# Fitting a nanobody to a charged helical surface

How do you grip a greasy patch surrounded by charges? Nonpolar side chains favor burial, but covering them also takes water away from their charged neighbors. That is the problem posed by our target, an LTXXQ motif family protein from Flavobacterium, whose helices display methionines and valines among glutamates, arginines and lysine.

Here is the target: MKKLLLSFAFCMMATLSMSAQDKELSLQAKAKNDMVALAQVVNLPENQREDFFRLFEMKYEVMDNKELSAERKLEMSRVIEAKIRGTLSPQQMAQLEANPELLNRLIGKKIK

And here is our starting nanobody: EVQLVESGGGLVQAGGSLRLSCVASGIIVESSLLAWYRQPPGNERDWVATIWRDLTLAADSVKGRFTVSRDNAKNTLYLQMNSLEPEDTATYYCWDWKSQIWGQGTLVTVSS

Structure prediction before any mutation:
Amino acid sequence: MKKLLLSFAFCMMATLSMSAQDKELSLQAKAKNDMVALAQVVNLPENQREDFFRLFEMKYEVMDNKELSAERKLEMSRVIEAKIRGTLSPQQMAQLEANPELLNRLIGKKIK
Amino acid sequence: EVQLVESGGGLVQAGGSLRLSCVASGIIVESSLLAWYRQPPGNERDWVATIWRDLTLAADSVKGRFTVSRDNAKNTLYLQMNSLEPEDTATYYCWDWKSQIWGQGTLVTVSS
């Protein structure tokens, strides 16, 4: 009984240690969450969802890189915003702009 | 050591086409997050296009006219520029997001 509990504690401590592979999966999870949040706010067609997932994955590749300057991260935000505005219809963009906290998160201007 | 060398710039008439090349060493173009920027005379550098894995992006000002691509065997990034306008006159730079290395640039002049 105690050995099983120690095994659970050991497993939990191992899960607190992030490898490069675990960090990559975390970035993909964040990107999927962003894509899902966008799809819930706008009527995002199925054929656009993979492209937005990839876009947000690219965003987190940059935003989570601690060696990149704030200027470079701000430039990525401009790139993401330009892509979103260039892809969504005016109606979809209006729906997103009605949710400014989400918009800021999607373009990488939120803390987190 | 990362090096990026742009070429293919020149004088072209409005409505014309030009293809820029960026030969890379010290990075693998296939897996890199790479971009084209341009600096019009007397102005700041502006984002033009980005490529990462299967994702390509272009700024709204050049969308439909400029296409970013790569040749992995030659470790080379390309910018195909069609329907050129005088406002496209600039020095064009390739850039690697991870290393933050710029090329030296290639001048494109579009005459009316």
């Amino acid at each position: 009984m105690k050995k099983l509990l120690l095994s659970f504690a050991f497993c939990m401590m191992a899960t607190l240690s992030m490898s490069a592979q675990d960090k990559e999966l975390s970035l993909q999870a964040k990107a999927k969450n962003d894509m899902v949040a966008l799809a819930q706010v706008v009527n995002l067609p199925e054929n656009q969802r993979e492209d937005f997932f990839r876009l947000f994955e690219m965003k987190y590749e940059v935003m989570d890189n601690k060696e990149l300057s704030a200027e470079r991260k701000l430039e990525m935000s401009r790139v993401i915003e330009a892509k979103i505005r260039g892809t969504l219809s005016p109606q979809q963009m209006a729906q997103l702009e009605a949710n400014p906290e989400l918009l800021n998160r999607l373009i990488g201007k939120k803390i987190k | 050591e990362v090096q990026l060398v742009e070429s293919g710039g020149g004088l072209v008439q409005a409505g014309g086409s030009l293809r820029l090349s960026c030969v890379a060493s010290g990075i693998i173009v296939e897996s890199s997050l790479l971009a084209w920027y341009r600096q019009p005379p007397g102005n700041e550098r502006d984002w033009v296009a980005t490529i990462w894995r299967d994702l390509t992006l272009a700024a709204d000002s050049v969308k439909g006219r400029f296409t970013v691509s790569r040749d992995n065997a030659k470790n080379t990034l390309y910018l195909q520029m069609n329907s050129l306008e005088p406002e496209d006159t600039a020095t064009y730079y390739c850039w690697d997001w991870k290393s933050q290395i710029w090329g030296q640039g290639t001048l494109v002049t579009v005459s009316s």

All the structures and binding outcomes we will meet are computed, and none is measured. Numbering is sequential along each chain, without an antibody scheme.

At the start, the binder's CDR1 and CDR2 loops gather around target Met58, and CDR3 lies against target Arg72. From the binder's framework, Tyr37 hydrogen-bonds to target Glu75 and Trp47 covers target Val79. In each trial, a script makes substitutions in the best binder so far, which we call the parent. Only a superior variant replaces it.

## Trial 1: Leu33 to Met, Trp52 to Met

We begin at target Met58, which both original residues touch; Trp52 also lies against target Glu57 and Glu61. The variant is inferior by the score. Met33 adds target Met76, but Met52 loses both glutamates, perhaps because a thin, uncharged chain replaces the broad ring poorly.

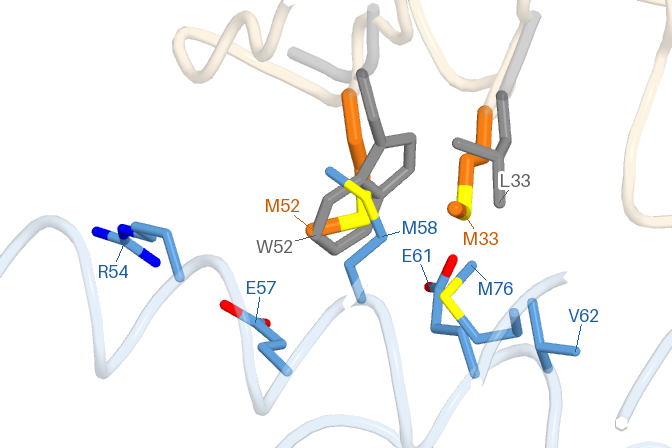
Trp52 to Met and Leu33 to Met near target Glu57, Met58, Glu61 and Met76, with old side chains gray, new ones orange and target residues blue. Only one of the repeated predictions is pictured each time, with dashes for its possible hydrogen bonds; the text goes by what most predictions agree on, which may be fewer bonds.

## Trial 2: Leu55 to Gln, Lys98 to Arg

The binder's Leu55 rests on target Arg54 and Met58, while Lys98 grazes target Leu68. By the score, this pair is inferior. Gln55 keeps only Arg54 and Arg98 gains nothing, so lost nonpolar packing is the likely cost.

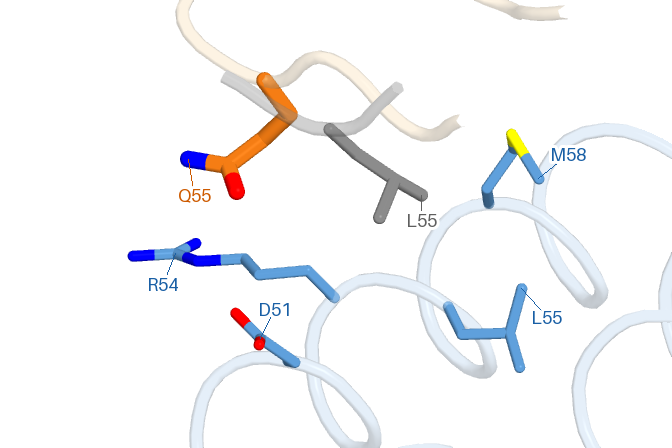
Leu55 to Gln beside target Arg54 and Met58.

## Trial 3: Leu57 to Asp, Trp97 to Phe, Gln100 to Leu

In CDR2, Leu57 touches target Leu55, Met58 and Lys83. In CDR3, Trp97 nestles among target Val62, Arg72, Glu75 and Met76, and Gln100 meets target Leu68 and Arg72. The result is far inferior, with no reliable placement on the target. Charging one nonpolar contact while shrinking another may be too much.

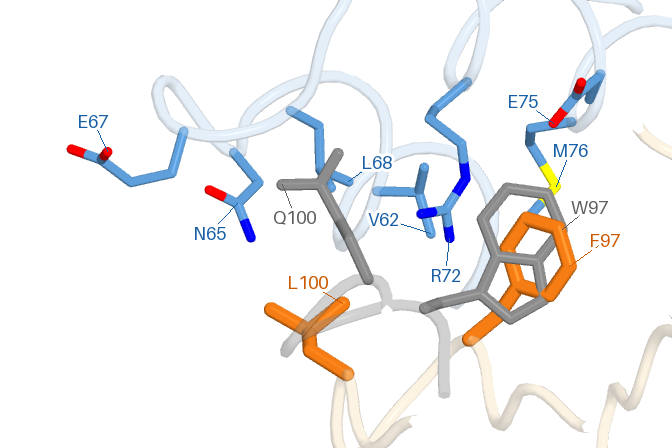
Trp97 to Phe and Gln100 to Leu near target Val62, Leu68 and Arg72.

## Trial 4: Leu33 to Ile, Leu57 to Asn, Gln100 to Asn

Both leucines touch target Met58, and Gln100 reaches target Leu68 and Arg72. The score is essentially level, so the parent stays. Ile33 adds target Glu61, Asn57 only brushes the leucine's partners, and Asn100 keeps Arg72. Gains and losses may cancel.

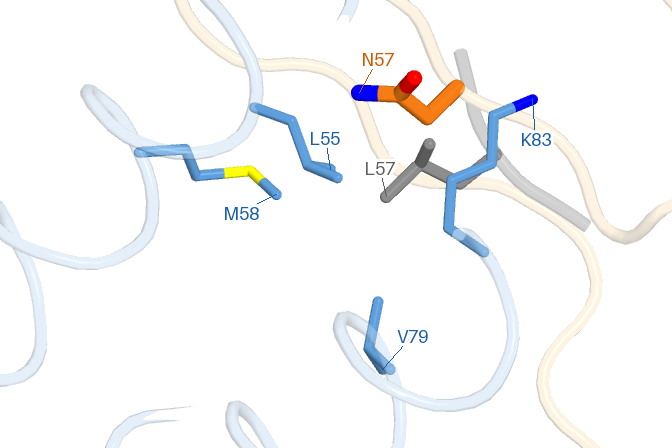
Leu57 to Asn near target Leu55, Met58 and Lys83.

## Trial 5: Leu33 to Gln, Leu55 to Gly, Lys98 to Arg

Again two leucines cover target Met58, while Lys98 skims target Leu68. This variant scores as far inferior, and its position is uncertain. Plausibly, it strips too much nonpolar cover from that methionine.

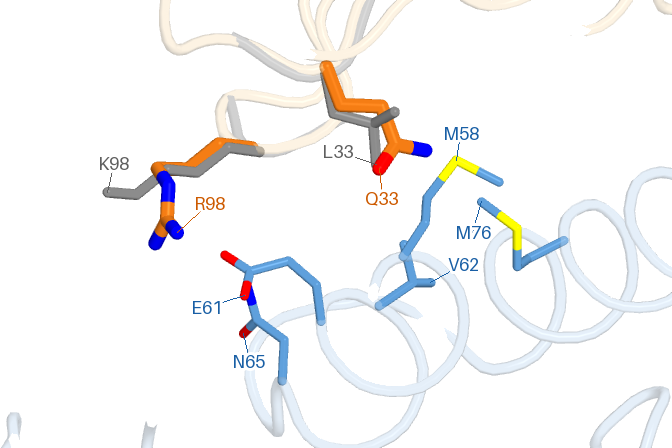
Leu33 to Gln and Lys98 to Arg, overlaid on the parent's pose near target Met58 and Glu61.

## Trial 6: Thr50 to Pro, Arg53 to Tyr

Within CDR2, Thr50 lightly touches target Met58 and Val79, and Arg53 forms a salt bridge with target Glu57. The pair is far inferior by the score, and no dependable complex emerges. Proline could distort the backbone, and tyrosine cannot replace the charge.

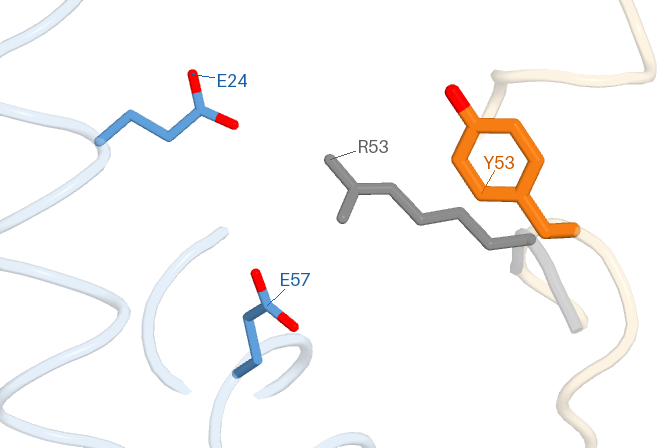
Arg53 to Tyr, overlaid on the parent's pose near target Glu24 and Glu57.

## Trial 7: Arg53 to Phe, Thr56 to Gln

Now Arg53, the partner of target Glu57, changes alongside Thr56, which has no lasting contact. We get a far inferior variant that cannot be placed with confidence. Suspicion falls on the lost positive charge, though that substitution is not isolated.

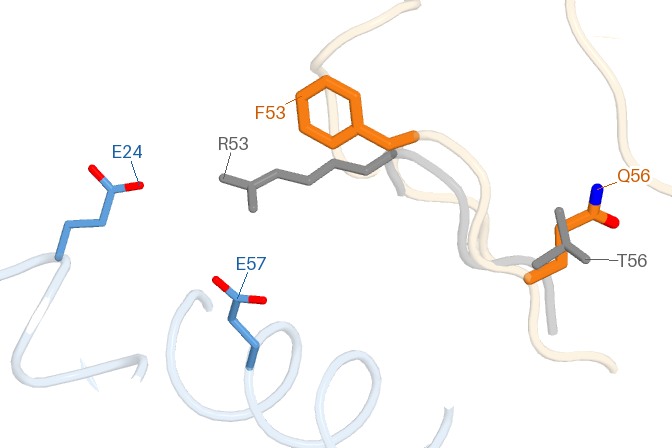
Arg53 to Phe and Thr56 to Gln, overlaid on the parent's pose near target Glu24 and Glu57.

## Trial 8: Thr50 to Leu, Trp97 to Arg

Thr50 hardly reaches the target, whereas Trp97 fills the space between target Val62, Arg72, Glu75 and Met76. The score marks this variant far inferior. Its contacts are unresolved, but arginine might repel Arg72, and leucine might crowd the interface.

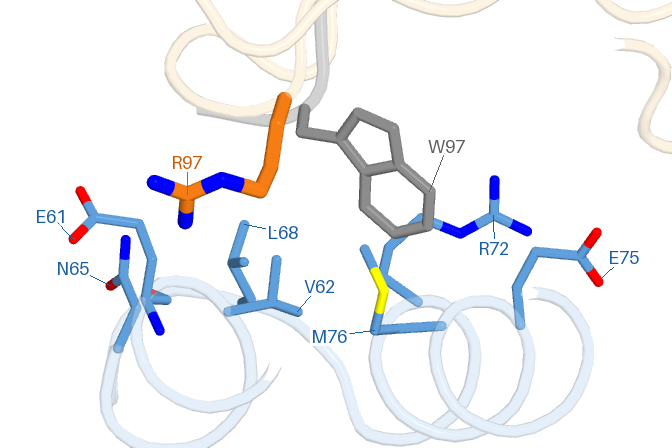
Trp97 to Arg, overlaid on the parent's pose near target Val62, Arg72 and Met76.

## Trial 9: Leu55 to Phe, Leu57 to Gly

Together these binder leucines span target Arg54, Leu55, Met58 and Lys83. Replacing them proves far inferior, leaving no trustworthy pose. Glycine removes a side chain and may loosen CDR2, but this trial cannot apportion blame.

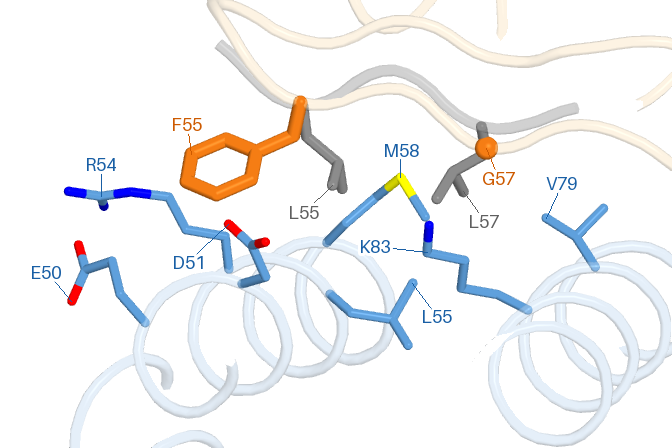
Leu55 to Phe and Leu57 to Gly, overlaid on the parent's pose near target Arg54, Met58 and Lys83.

## Trial 10: Leu33 to Trp, Leu57 to Phe

What if two leucines on target Met58 both become aromatic? The variant is far inferior by the score, and its docking is doubtful. The two rings may need more room than these positions offer.

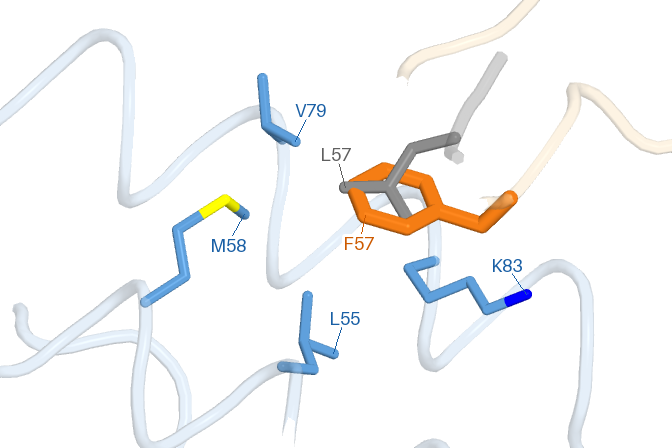
Leu57 to Phe near target Met58, Val79 and Lys83.

## Trial 11: Leu55 to Phe, Trp95 to Gln

The binder's Leu55 lies on target Arg54 and Met58, and Trp95, in CDR3, leans on target Arg72. This pair is superior by the score and becomes the parent. Phe55 extends its packing to target Leu55, while Gln95 hydrogen-bonds to Arg72. Either the wider nonpolar contact or the polar pairing could explain the gain.

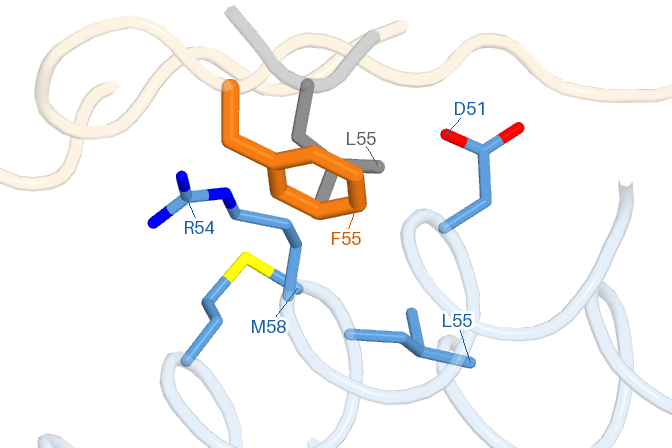
Leu55 to Phe beside target Arg54, Leu55 and Met58.

## Trial 12: Leu33 to Val, Trp52 to Tyr, Ala58 to Val

Leu33 and Trp52 share target Met58, and the binder's Ala58 grazes target Lys83. The variant scores about even, and we keep the parent. Val33 adds target Val62, Tyr52 loses target Glu61, and Val58 has no steady partner. New CDR3 hydrogen bonds to target Asn65, Glu67 and Ser69 may offset the losses.

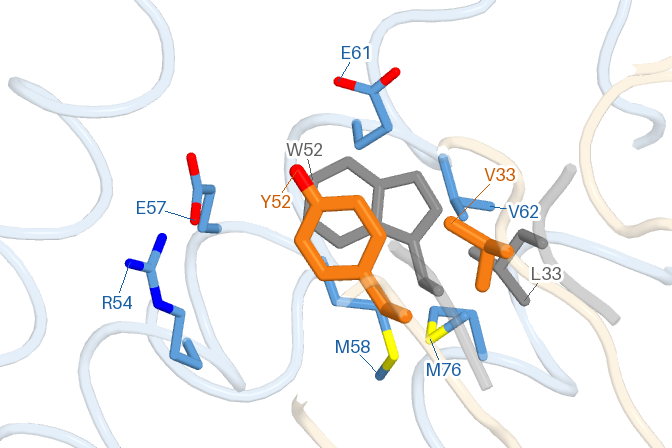
Trp52 to Tyr and Leu33 to Val near target Met58, Glu61 and Val62.

## Trial 13: Phe55 to Leu, Trp97 to Ile

Phe55 covers target Arg54, Leu55 and Met58, while Trp97 occupies its niche by target Met76. The outcome is inferior by the score. The restored leucine misses Arg54, and Ile97 merely skims target Val62 and Leu68. Elsewhere, binder Tyr37 loses its packing against target Glu75, and binder Arg53 approaches the like-charged Arg54. The smaller side chains probably leave the site underfilled.

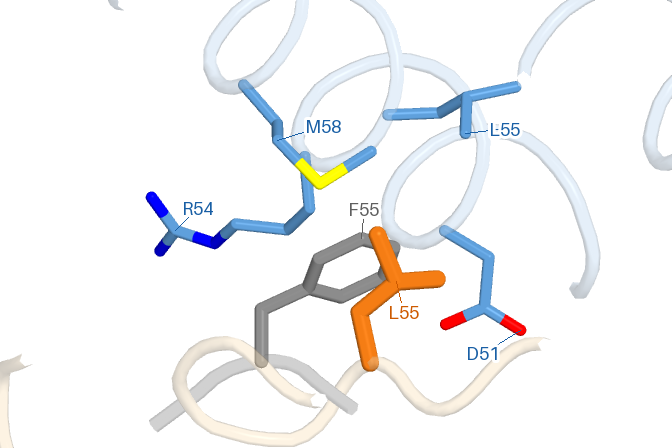
Phe55 to Leu beside target Arg54, Leu55 and Met58.

## Trial 14: Thr50 to Arg, Trp52 to Phe

Thr50 just reaches target Met58, which Trp52 covers along with target Glu57 and Glu61. This combination is far inferior, with no credible placement. A long, charged side chain may not fit at position 50, and the smaller ring may add to the cost.

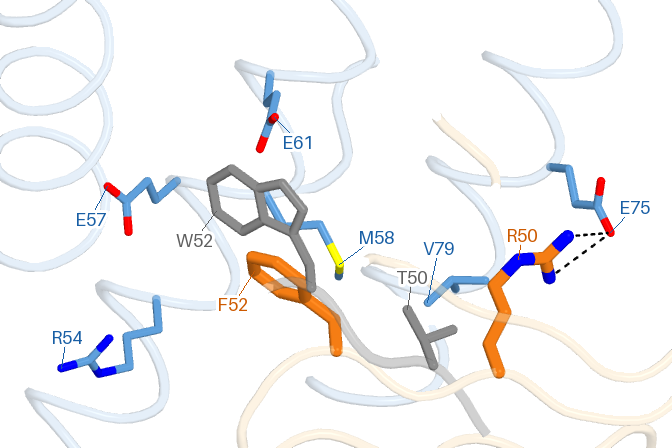
Trp52 to Phe and Thr50 to Arg near target Met58, Glu61 and Val79.

## Trial 15: Arg53 to Leu, Phe55 to Tyr

In this parent, Arg53 only brushes target Glu57, and Phe55 sits over target Arg54, Leu55 and Met58. By the score, the variant is far inferior. It docks differently: Leu53 meets target Arg72, and Tyr55 lies between target Met58 and Leu68, hydrogen-bonding to target Asn65. Losing the charge or adding the hydroxyl may disfavor the earlier arrangement.

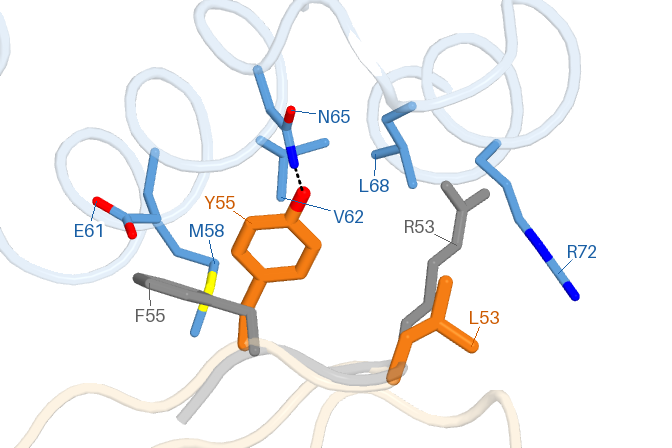
Phe55 to Tyr and Arg53 to Leu near target Asn65 and Arg72, with the parent overlaid on the variant's pose.

## Trial 16: Trp52 to Phe, Trp97 to Phe

These tryptophans cover the patches around target Met58 and Met76, respectively. The smaller rings are inferior by the score. Phe97 keeps the same partners, but Phe52 loses target Glu57, and binder Gln100 loses a hydrogen bond to target Ser69. Aromatic character alone seems insufficient.

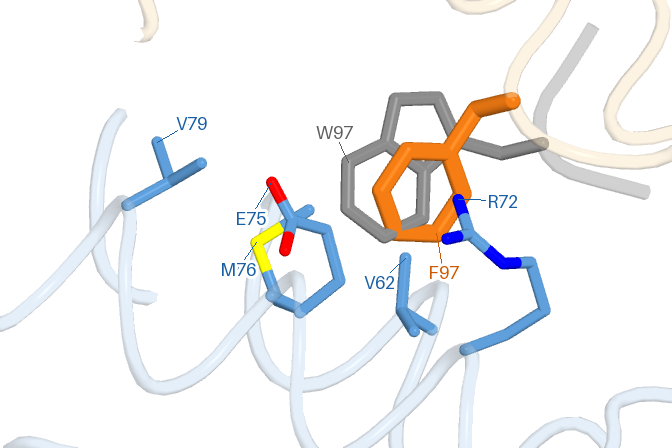
Trp97 to Phe among target Val62, Arg72, Glu75 and Met76.

## Trial 17: Leu33 to Glu, Leu57 to Tyr, Gln100 to Arg

The leucines contact target Met58, while Gln100 bonds to target Ser69 and rests on target Arg72. The variant comes out far inferior, without a dependable pose. Glu33 might repel target Glu61, Arg100 might repel Arg72, and Tyr57 may be too bulky.

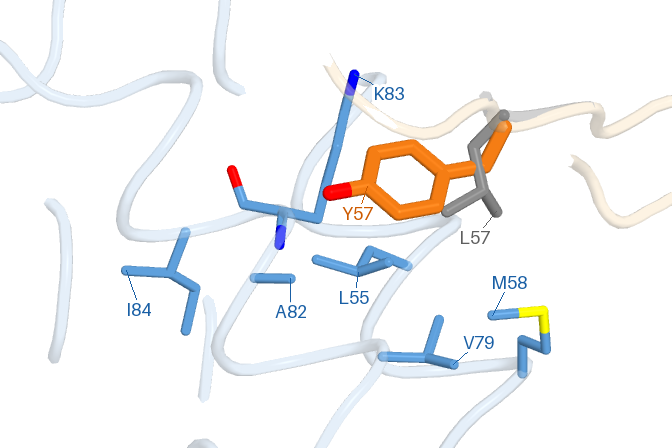
Leu57 to Tyr, overlaid on the parent's pose near target Met58, Val79 and Lys83.

## Trial 18: Trp52 to Arg, Arg53 to Lys

Trp52 lies across target Glu57, Met58 and Glu61, and Arg53 has only a glancing contact with Glu57. The score finds this pair superior, and both substitutions carry forward. Arg52 keeps the tryptophan's partners and forms salt bridges with both glutamates, while Lys53 has no steady contact. Arg52 is thus the likelier contributor: its stem can cover methionine while its tip answers the surrounding charge.

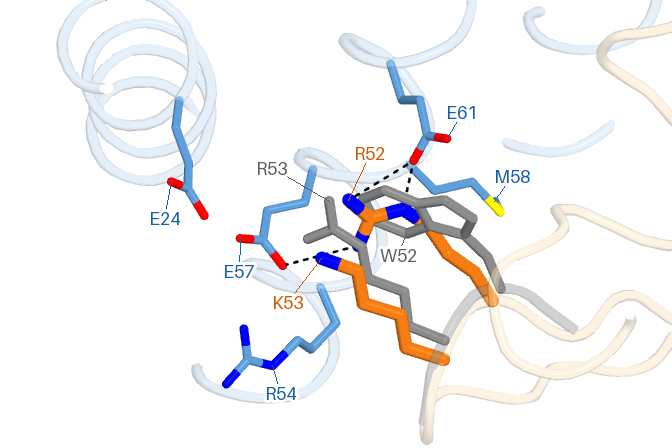
Trp52 to Arg and Arg53 to Lys near target Glu24, Glu57, Met58 and Glu61.

## Trial 19: Leu33 to Phe, Gln95 to Tyr, Lys98 to Arg

Leu33 touches target Met58, Gln95 hydrogen-bonds to target Arg72, and Lys98 skims target Asn65 and Leu68. Together, the substitutions are superior by the score and are kept. Phe33 spreads over target Met58, Glu61 and Val62, Tyr95 lies against Arg72, and Arg98 forms a salt bridge with Glu61. Binder Gln100 trades Ser69 and Arg72 on the target for a hydrogen bond to its Glu67 backbone. Broader packing and charge pairing may both help, but we cannot separate them.

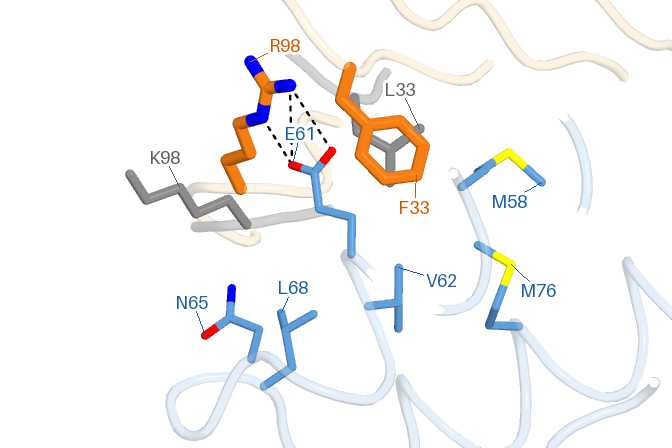
Leu33 to Phe and Lys98 to Arg near target Met58, Glu61 and Val62.

## What this target wants

That last variant is our best, far superior to the start by the score, with a confidently predicted interface.

Its sequence is: EVQLVESGGGLVQAGGSLRLSCVASGIIVESSFLAWYRQPPGNERDWVATIRKDFTLAADSVKGRFTVSRDNAKNTLYLQMNSLEPEDTATYYCYDWRSQIWGQGTLVTVSS

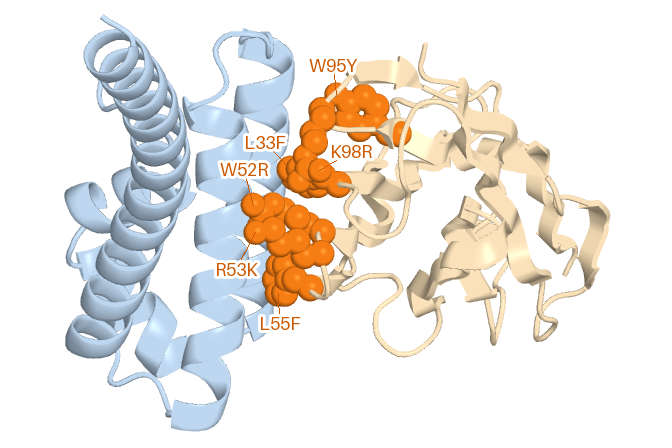
The final complex, with the target pale blue, the binder pale orange and side chains that differ from the start as orange spheres.

So how do we grip this patch? The predictions favor nonpolar cover along the helix bearing target Met58, supplied by binder Phe33, Phe55 and Leu57. They favor a large ring at binder position 97, between target Val62 and Met76, where every variant lacking tryptophan is inferior. The binder's Tyr37, Trp47 and Tyr95 complete the surface against target Glu75, Val79 and Arg72.

Around that center, they favor positive charge facing the target's acids. Binder Arg52 pairs with Glu57 and Glu61, Arg98 with Glu61 and, in the final model, Lys53 with Glu24.

As for what to avoid in the binder, the predictions disfavor variants with glutamine or glutamate at 33, glutamine or glycine at 55, an uncharged residue at 53, or proline, leucine or arginine at 50. At 57, asparagine is tolerated, while aspartate, glycine and aromatic rings appear only in far inferior variants. Because every trial combines substitutions, these preferences remain inferences about predicted binding.